Q: What surface of the target does this antibody Fv cover?

A: It covers a group of strands, their neighbouring loops and part of a helix on the WSC domain of human Kremen protein 1. All structures and binding outcomes here are computer predictions, not measurements.

Q: The target sequence is: MPGNLGCYKDHGNPPPLTGTSKTSNKLTIQTCISFCRSQRFKFAGMESGYACFCGNNPDYWKYGEAASTECNSVCFGDHTQPCGGDGRIILFDTL

The starting Fv is: VH: QITLKESGPTLVKPTQTLTLTCTFSGFSLTTTGNQVSWIRQPPGKALEWLALIFGKRVIPNNPSLKSRLTVTKDTSKNQVVLTMTNMDPVDTATYYCARTGEGMVIDYWGQGTLVTVSS VL: DIQMTQSPSSLSTSVGDRVTITCRASQGIDNELAWYQQKPGKAPKLLIYEASTLQSGVASRFSGSGSGTDFTFTISSLQPEDVATYFCQQYFISPYTFGQGTKLEIK

Here is the predicted structure of the unmutated complex.
């Protein structure tokens, strides 16, 4: 998938993306990327299937990489897409 | 059958720390799509969304409150705890815990508890 | 932050009348808007979400419409039990924000 930066642990402190957020029962990878781009953020992260986080933090890998299988909770808006997991954020470039 | 109830002190002095506990039943925070939010309503004023626990994150409403708020959860006890430091008379409000379900819609509210901050 | 502005701030009307309350968002929120009813001394109750979808168990006299920035809440025929304050709320982007409320009374 273009722009996929991998799966990361979300420890909550420090959180990986702190710009803005949105949740949606129709969340997809594309809707989160579009939302974060429209808000002028460089990165989009999806968690738990319905949460979208945006940010510009270039050091997201410092939070700890996770196996891609830990980010396979399906997106609520498209059950064929991975939208992270419980305490797991899947990151994408918004470009 | 989904219920939420706030408990804690109803009177707090300025500078003290407020701790409120939300005890809920009929759903679990371990089930995808269920979260608890804290909302307050100052007398005669609009509702203000304070915090949502999402995984280990707190989604704050007001940046000036971010440093004052801590929200923790105990999924085994079906409890969510709000801690708010350095209370001021302007923080006088009815505090609600509420379930945020599908699409971040608040579909169940607790009864609310009035917290008065005065000396 | 997205500001939600309701109009009117208060309304007094008769049983059986049609009631209309509007809510305007300071920027686009698609259809991610909810309407709540708060009776005196009680917690708010969700009536409508996604701008127009009626919550389960809510009377059919309540309805909502709109998208983008302009939203309307309607009670087709006012009943005595509808005396309350009504709030809109956007859930498009955090921080999630509420309108200031519309107090509805019966003449």
């Amino acid at each position: 998938m273009p722009g996929n930066l991998g799966c990361y642990k979300d420890h909550g402190n420090p959180p990986p993306l702190t710009g803005t957020s949105k949740t949606s029962n129709k969340l997809t990878i594309q809707t989160c990327i579009s939302f974060c781009r429209s808000q002028r953020f460089k990165f989009a992260g999806m968690e738990s299937g319905y949460a979208c986080f945006c940010g510009n933090n270039p050091d997201y890998w410092k939070y700890g990489e996770a196996a891609s299988t830990e980010c396979n909770s399906v997106c609520f808006g498209d059950h064929t897409q991975p939208c992270g997991g419980d305490g797991r954020i899947i990151l994408f470039d918004t470009l | 059958q989904i219920t939420l109830k706030e408990s804690g002190p109803t009177l707090v002095k300025p500078t003290q720390t407020l701790t409120l506990t939300c005890t809920f039943s009929g759903f679990s925070l371990t089930t995808t799509g269920n979260q608890v939010s804290w909302i307050r309503q100052p007398p005669g004023k609009a509702l203000e969304w304070l915090a949502l626990i999402f995984g280990k994150r707190v989604i704050p409403n007001n940046p000036s409150l971010k440093s004052r708020l801590t929200v923790t959860k105990d999924t085994s006890k079906n409890q969510v705890v709000l801690t708010m430091t350095n209370m001021d008379p302007v923080d006088t409000a009815t505090y609600y815990c509420a379930r945020t379900g599908e699409g971040m819609v608040i579909d169940y509210w607790g009864q609310g508890t009035l917290v008065t901050v005065s000396s | 932050d997205i500001q939600m502005t309701q109009s009117p701030s208060s309304l007094s009307t008769s049983v059986g009348d049609r009631v209309t309350i509007t809510c305007r968002a300071s920027q686009g929120i698609d259809n991610e808007l909810a309407w709540y009813q708060q009776k005196p001394g009680k917690a708010p109750k969700l009536l409508i979400y996604e701008a127009s979808t009626l919550q389960s168990g809510v009377a059919s006299r309540f309805s909502g419409s709109g998208s983008g920035t302009d939203f309307t809440f309607t009670i087709s025929s006012l009943q005595p039990e509808d005396v309350a304050t009504y709030f809109c709320q956007q859930y498009f982007i955090s921080p999630y924000t509420f309108g200031q409320g519309t107090k509805l009374e019966i003449k």

How are they numbered and compared?

A: Numbering runs sequentially along each chain, without an antibody numbering scheme. Each mutant is compared with the parent sequence, the best design so far.

Q: What does light N31D do?

A: Light N31, in CDR-L1, has no steady target contact. Predicted affinity stays about level, so the swap is dropped. The aspartate forms a salt bridge with target K26, perhaps too exposed to water to add much.

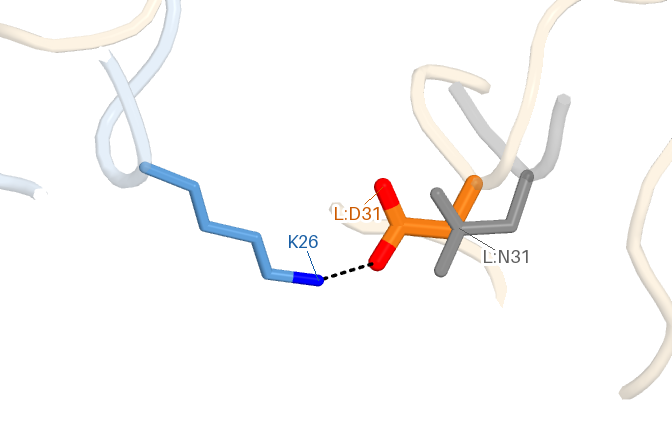
Light N31D near target K26, with the old side chain gray, the new one orange and target residues blue. Dashes in these pictures mark polar contacts in a single prediction; a bond that most other predictions lack is treated as absent in the text.

Q: And heavy Q35A?

A: Heavy Q35, in CDR-H1, hydrogen-bonds to target Y50 and rests against it. The modelled interaction hardly changes, and the parent sequence stays. Alanine only grazes Y50, suggesting that the glutamine's contacts are dispensable.

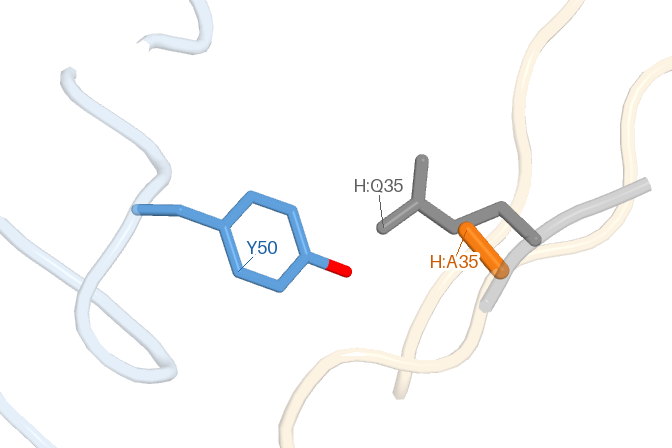
Heavy Q35A beside target Y50.

Q: What about heavy G33M, in the same loop?

A: Heavy G33 just brushes target Y50. The swap is expected neither to help nor to hurt, and is left out. Methionine lies against target Y50 and F76, with a backbone hydrogen bond to Y50, but the added contact brings no evident gain.

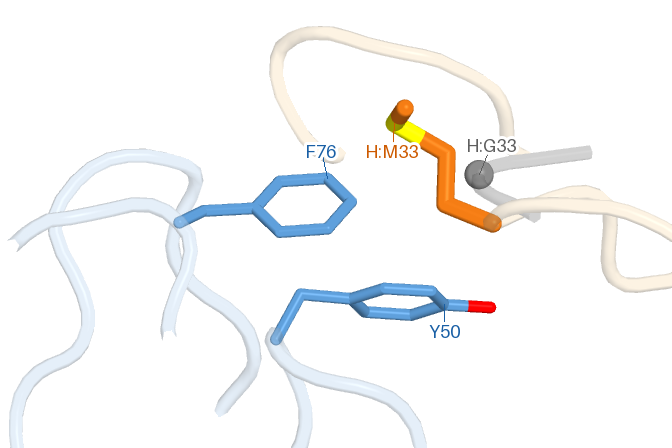
Heavy G33M with target Y50 and F76.

Q: How does light E32W fare?

A: Light E32, in CDR-L1, skims target K22, T23 and S24. Predicted binding is much the same, so glutamate stays. Tryptophan only brushes target K22 and S24 through K26, apparently finding nowhere to bury its ring.

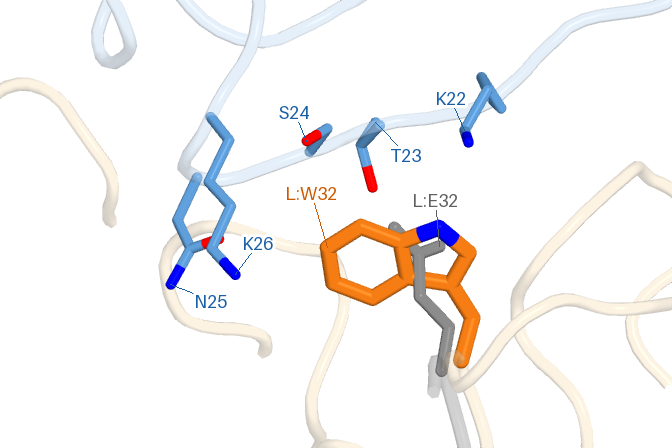
Light E32W alongside target K22 through K26.

Q: And light E32Y together with light Y91S?

A: Light E32 has those same faint contacts, and light Y91, in CDR-L3, grazes target T23. Predicted affinity probably falls, and neither swap is kept. The new tyrosine hydrogen-bonds to target K22, while the serine has no steady contact. The pose shifts, taking heavy F54 off target E47, S48 and Y50, which may be the cost. Neither swap can be singled out.

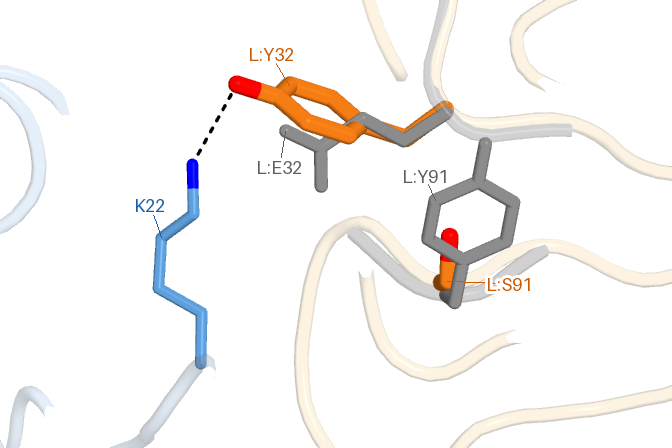
Light E32Y and Y91S near target K22, with the old binder laid onto the new pose.

Q: What happens with heavy R57F plus light I93L?

A: Heavy R57, in CDR-H2, forms a salt bridge with target D10, hydrogen-bonds to the L17 backbone and lies against P16 and F53. Light I93, in CDR-L3, meets target T20, F35 and Q39. The pair is predicted to diminish binding greatly and is discarded. No reliable pose emerges, so losing the salt bridge is only a possible cause; either swap could be responsible.

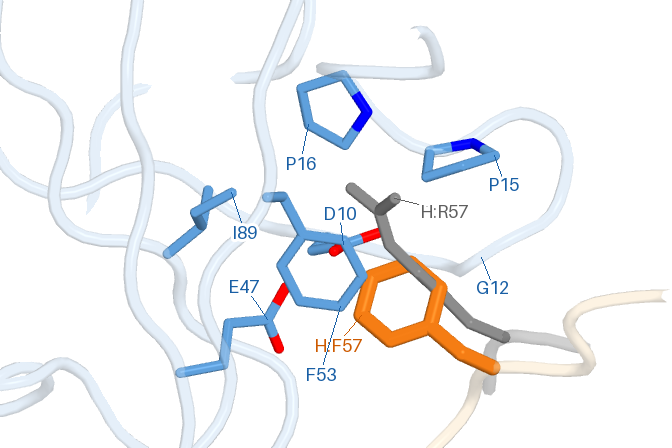
Heavy R57F among target residues including D10, P16, E47 and F53.

Q: What about heavy F54Y?

A: Heavy F54, in CDR-H2, sits against target E47, S48, Y50, A51 and F53. The modelled interaction gets weaker, so phenylalanine stays. Tyrosine keeps most of that contact, but heavy R57 loses its hold on target P16 and L17. The added hydroxyl may suit this largely nonpolar patch poorly and nudge the loop.

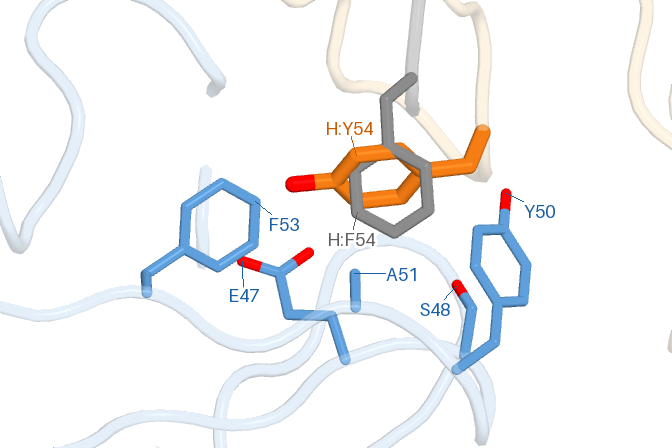
Heavy F54Y with target E47, S48, Y50, A51 and F53.

Q: And nearby, heavy K56I?

A: Heavy K56 leans on target H11. Predicted affinity holds steady, and the swap is not adopted. Isoleucine spreads over target D10, H11 and G12, while heavy F54 and R57 give up some contact, possibly an even trade.

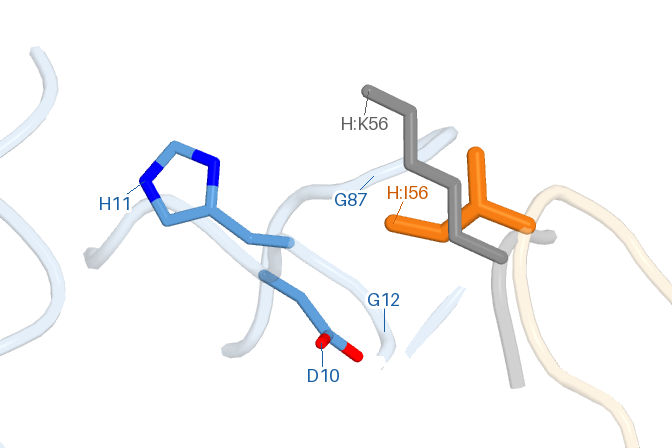
Heavy K56I near target D10, H11, G12 and G87.

Q: What does heavy T32P do?

A: Heavy T32, in CDR-H1, rests on target Y50 and F76. Predicted affinity rises slightly, and this mutant becomes the parent sequence. Proline merely grazes target S48 and Y50, so the contacts do not explain the gain. Its ring may stiffen the loop in a useful shape.

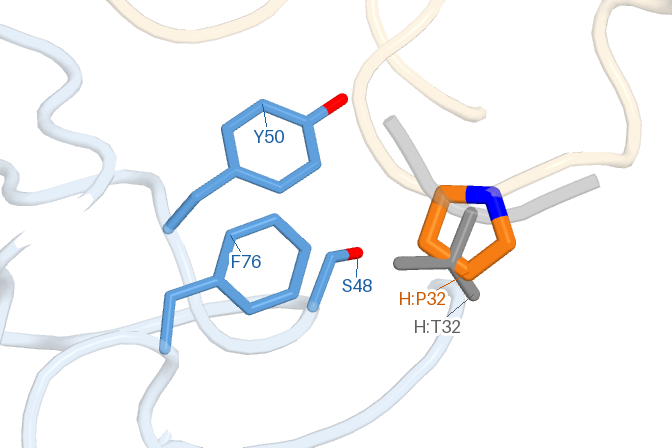
Heavy T32P with target S48, Y50 and F76.

Q: What about light I93L by itself?

A: In this parent sequence, light I93 lies against F35 and Q39 on the target's helix. The swap is expected to hurt badly and is rejected. There is no trustworthy pose to inspect. Since leucine is just as large and similarly hydrophobic, isoleucine's branching near the backbone probably matters. This swap could also account for the earlier paired loss, leaving the effect of heavy R57F unknown.

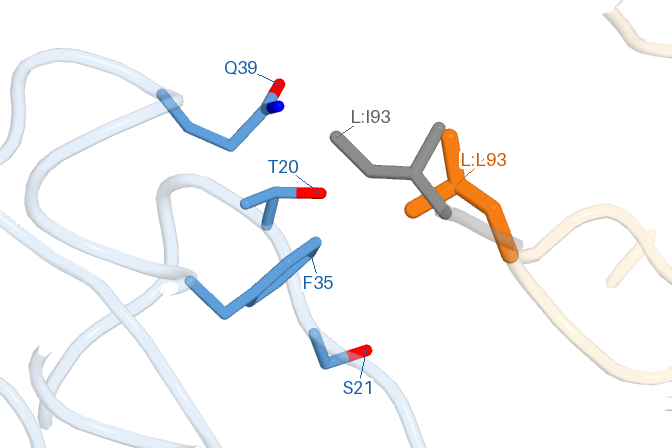
Light I93L near target T20, S21, F35 and Q39.

Q: And heavy M104Q with light Y96W?

A: Heavy M104, in CDR-H3, touches target T23, and light Y96, in CDR-L3, skims target S21 through T23. Together the swaps are predicted to boost binding, and both are carried forward. Glutamine hydrogen-bonds to target T23 and N25 and fits against S24 and Y50; tryptophan only brushes T23. An amide plausibly suits this polar stretch, though the pair shares the credit.

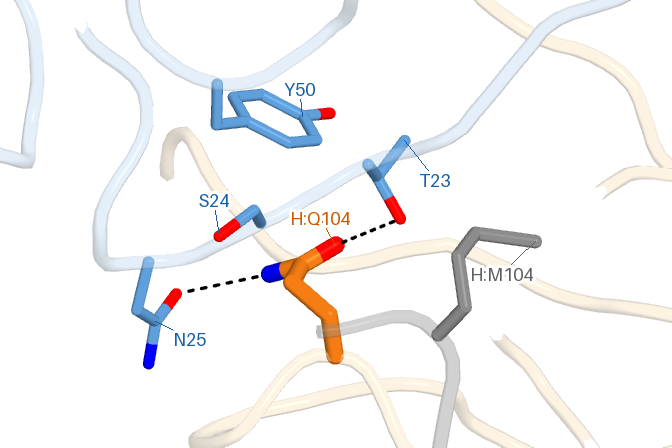
Heavy M104Q with target T23, S24, N25 and Y50.

Q: What if heavy P32T and heavy Q104M restore the original residues?

A: Heavy P32 now rests on target F76, and heavy Q104 has the contacts just described. Predicted affinity falls, so the parent sequence stands. Threonine still meets F76, and methionine touches a broad patch but lacks the hydrogen bonds to target T23 and N25. Light Y96W alone thus seems insufficient, although the effects of the two reversions cannot be separated.

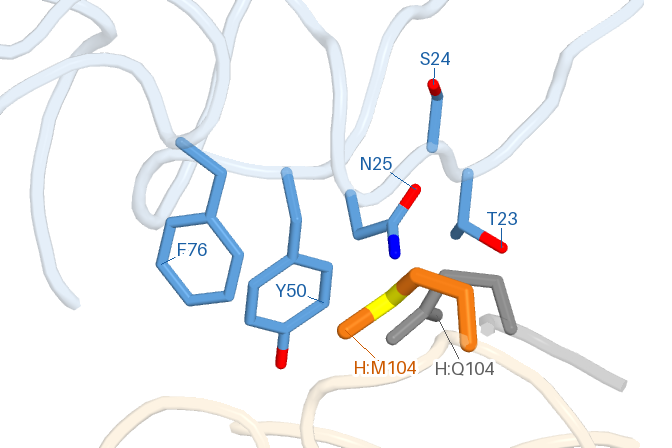
Heavy Q104M with target T23, S24, N25, Y50 and F76.

Q: How about heavy G33L?

A: Heavy G33 lightly touches target Y50 and F76. The modelled interaction gets far weaker, and glycine stays. No dependable pose shows why. Methionine is tolerated in the starting design, so size alone is an unlikely cause; leucine's branching, or the proline now next door, may matter.

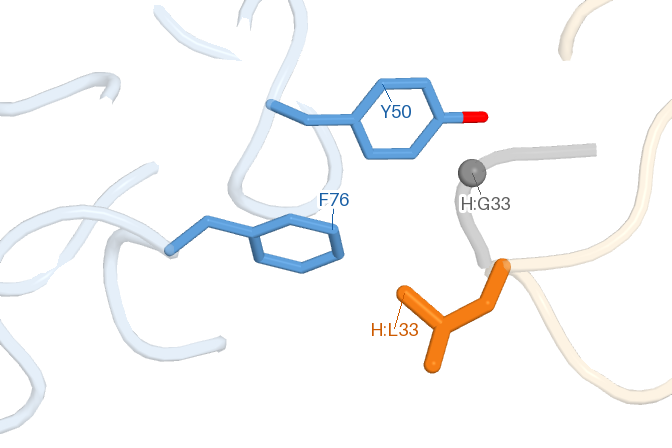
Heavy G33L beside target Y50 and F76.

Q: And heavy K56T with heavy E102S?

A: Heavy K56 contacts target H11, while heavy E102, in CDR-H3, grazes target N25. This pair is expected to hurt and is dropped. Threonine scarcely reaches target D10, and serine skims N25 and F76. Elsewhere, heavy R57 loses a salt bridge with target E47 and heavy I59 leaves target F53, so the cost may be indirect.

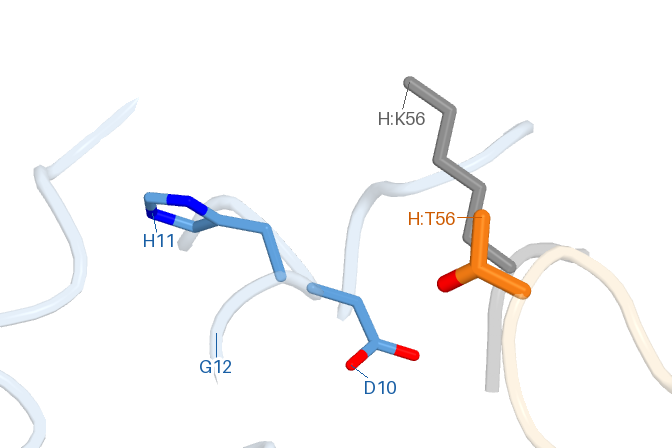
Heavy K56T near target D10, H11 and G12.

Q: What does heavy F54I do?

A: Heavy F54 covers target E47, Y50, A51 and F53. Predicted binding is essentially unchanged, and the parent sequence is retained. Isoleucine still meets Y50 and A51. Taken with the tyrosine mutant, this suggests that nonpolar character counts for more here than an aromatic ring.

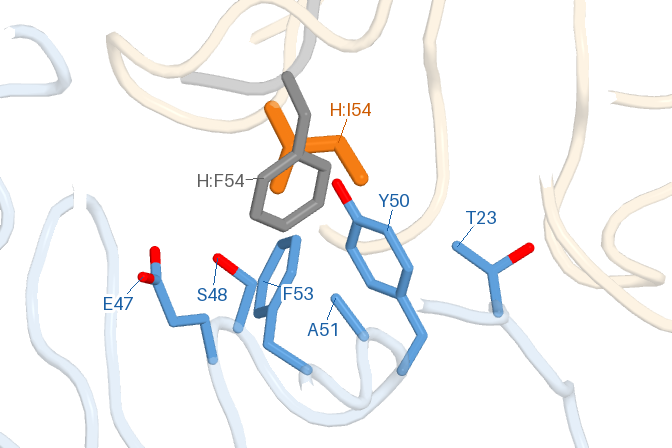
Heavy F54I among target residues including E47, Y50, A51 and F53.

Q: And light S94H?

A: Light S94, in CDR-L3, makes backbone hydrogen bonds with target T20 and S21. The modelled interaction gets stronger, and the swap joins the parent sequence. Histidine keeps those bonds, adds hydrogen bonding to S21 and lies against S21 and K22. Its polar ring probably suits this strand because it can pack and hydrogen-bond at once.

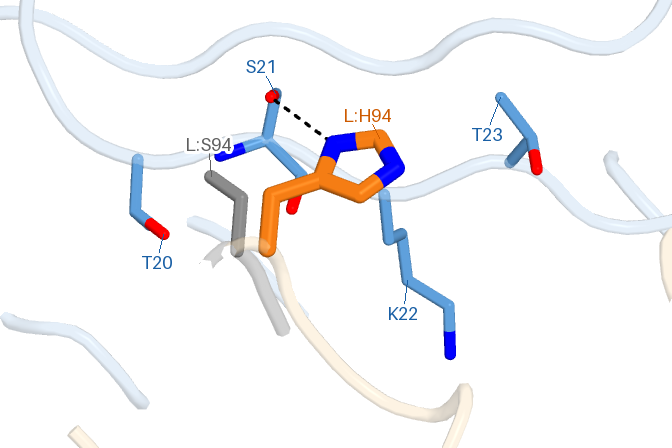
Light S94H along target T20 through K22 and T23.

Q: What about heavy K56G with light H94F?

A: Heavy K56 now makes a backbone hydrogen bond to target D86 and touches G87, close to the like charge of R88. Light H94 holds the strand as described. The combination is predicted to diminish binding and is set aside. Glycine only brushes target D10 and E47. Phenylalanine keeps the backbone pairing with target S21 and covers S21 through T23, but loses histidine's other hydrogen bonds. That loss, or a looser loop from glycine, could be responsible.

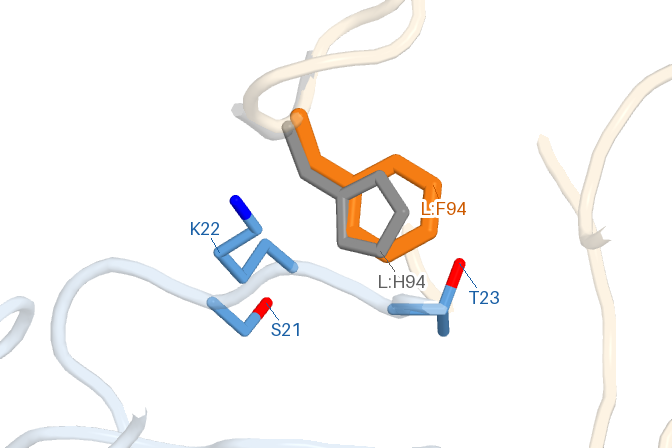
Light H94F along target S21, K22 and T23.

Q: And heavy Q35A with heavy K56T?

A: Heavy Q35 rests on target Y50, and heavy K56 sits by target D86 through R88. Predicted affinity barely moves, so neither swap is kept. Alanine loses steady contact, while threonine keeps the backbone bond to D86 and adds one from its side chain. Both positions seem tolerant, hinting that the earlier loss with heavy K56T involves heavy E102S, though the parent sequences differ.

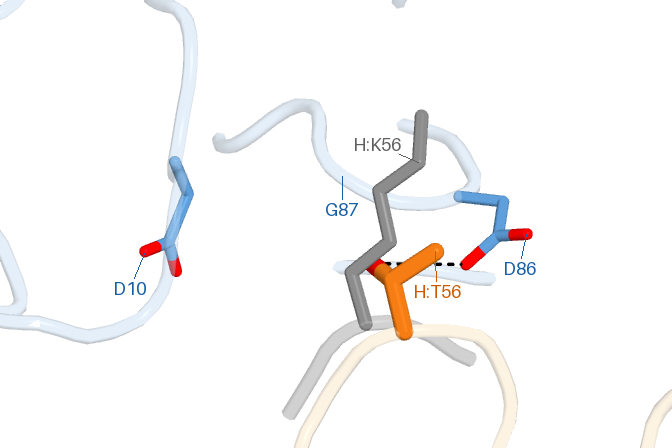
Heavy K56T near target D10, D86 and G87.

Q: Which design is best overall?

A: The one carrying heavy T32P and M104Q with light S94H and Y96W. Its predicted binding is far stronger than the starting design's, and its interface is modelled with confidence.

Its sequence is: VH: QITLKESGPTLVKPTQTLTLTCTFSGFSLTTPGNQVSWIRQPPGKALEWLALIFGKRVIPNNPSLKSRLTVTKDTSKNQVVLTMTNMDPVDTATYYCARTGEGQVIDYWGQGTLVTVSS VL: DIQMTQSPSSLSTSVGDRVTITCRASQGIDNELAWYQQKPGKAPKLLIYEASTLQSGVASRFSGSGSGTDFTFTISSLQPEDVATYFCQQYFIHPWTFGQGTKLEIK

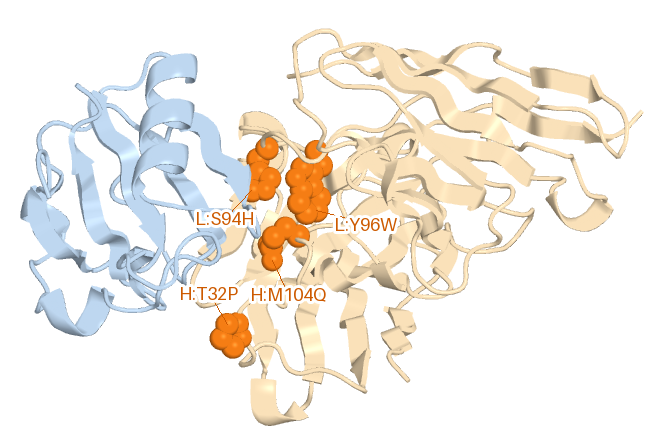
The whole final complex, with the target pale blue, the binder pale orange and side chains that differ from the start as orange spheres.

Q: So what does this target want from a binder?

A: On the light chain, the predictions favor isoleucine at 93 against target T20, F35 and Q39, and histidine at 94 hydrogen-bonding along target S21. Light F92 also meets F35, while light E32 and E50 pair with target K22 and K26.

On the heavy chain, they favor a nonpolar residue at 54, phenylalanine or isoleucine, over target Y50 and A51, and slightly favor proline at 32. Glutamine at 104 suits target T23 through N25, at least alongside light W96. Heavy R57 forms salt bridges with target D10 and E47, though no single swap establishes its worth. Heavy 35 and 56 appear more forgiving.

The predictions argue against leucine at light 93, tyrosine at heavy 54, and leucine at heavy 33 beside the proline. Extra bulk or charge in CDR-L1 brings no predicted gain in these mutants.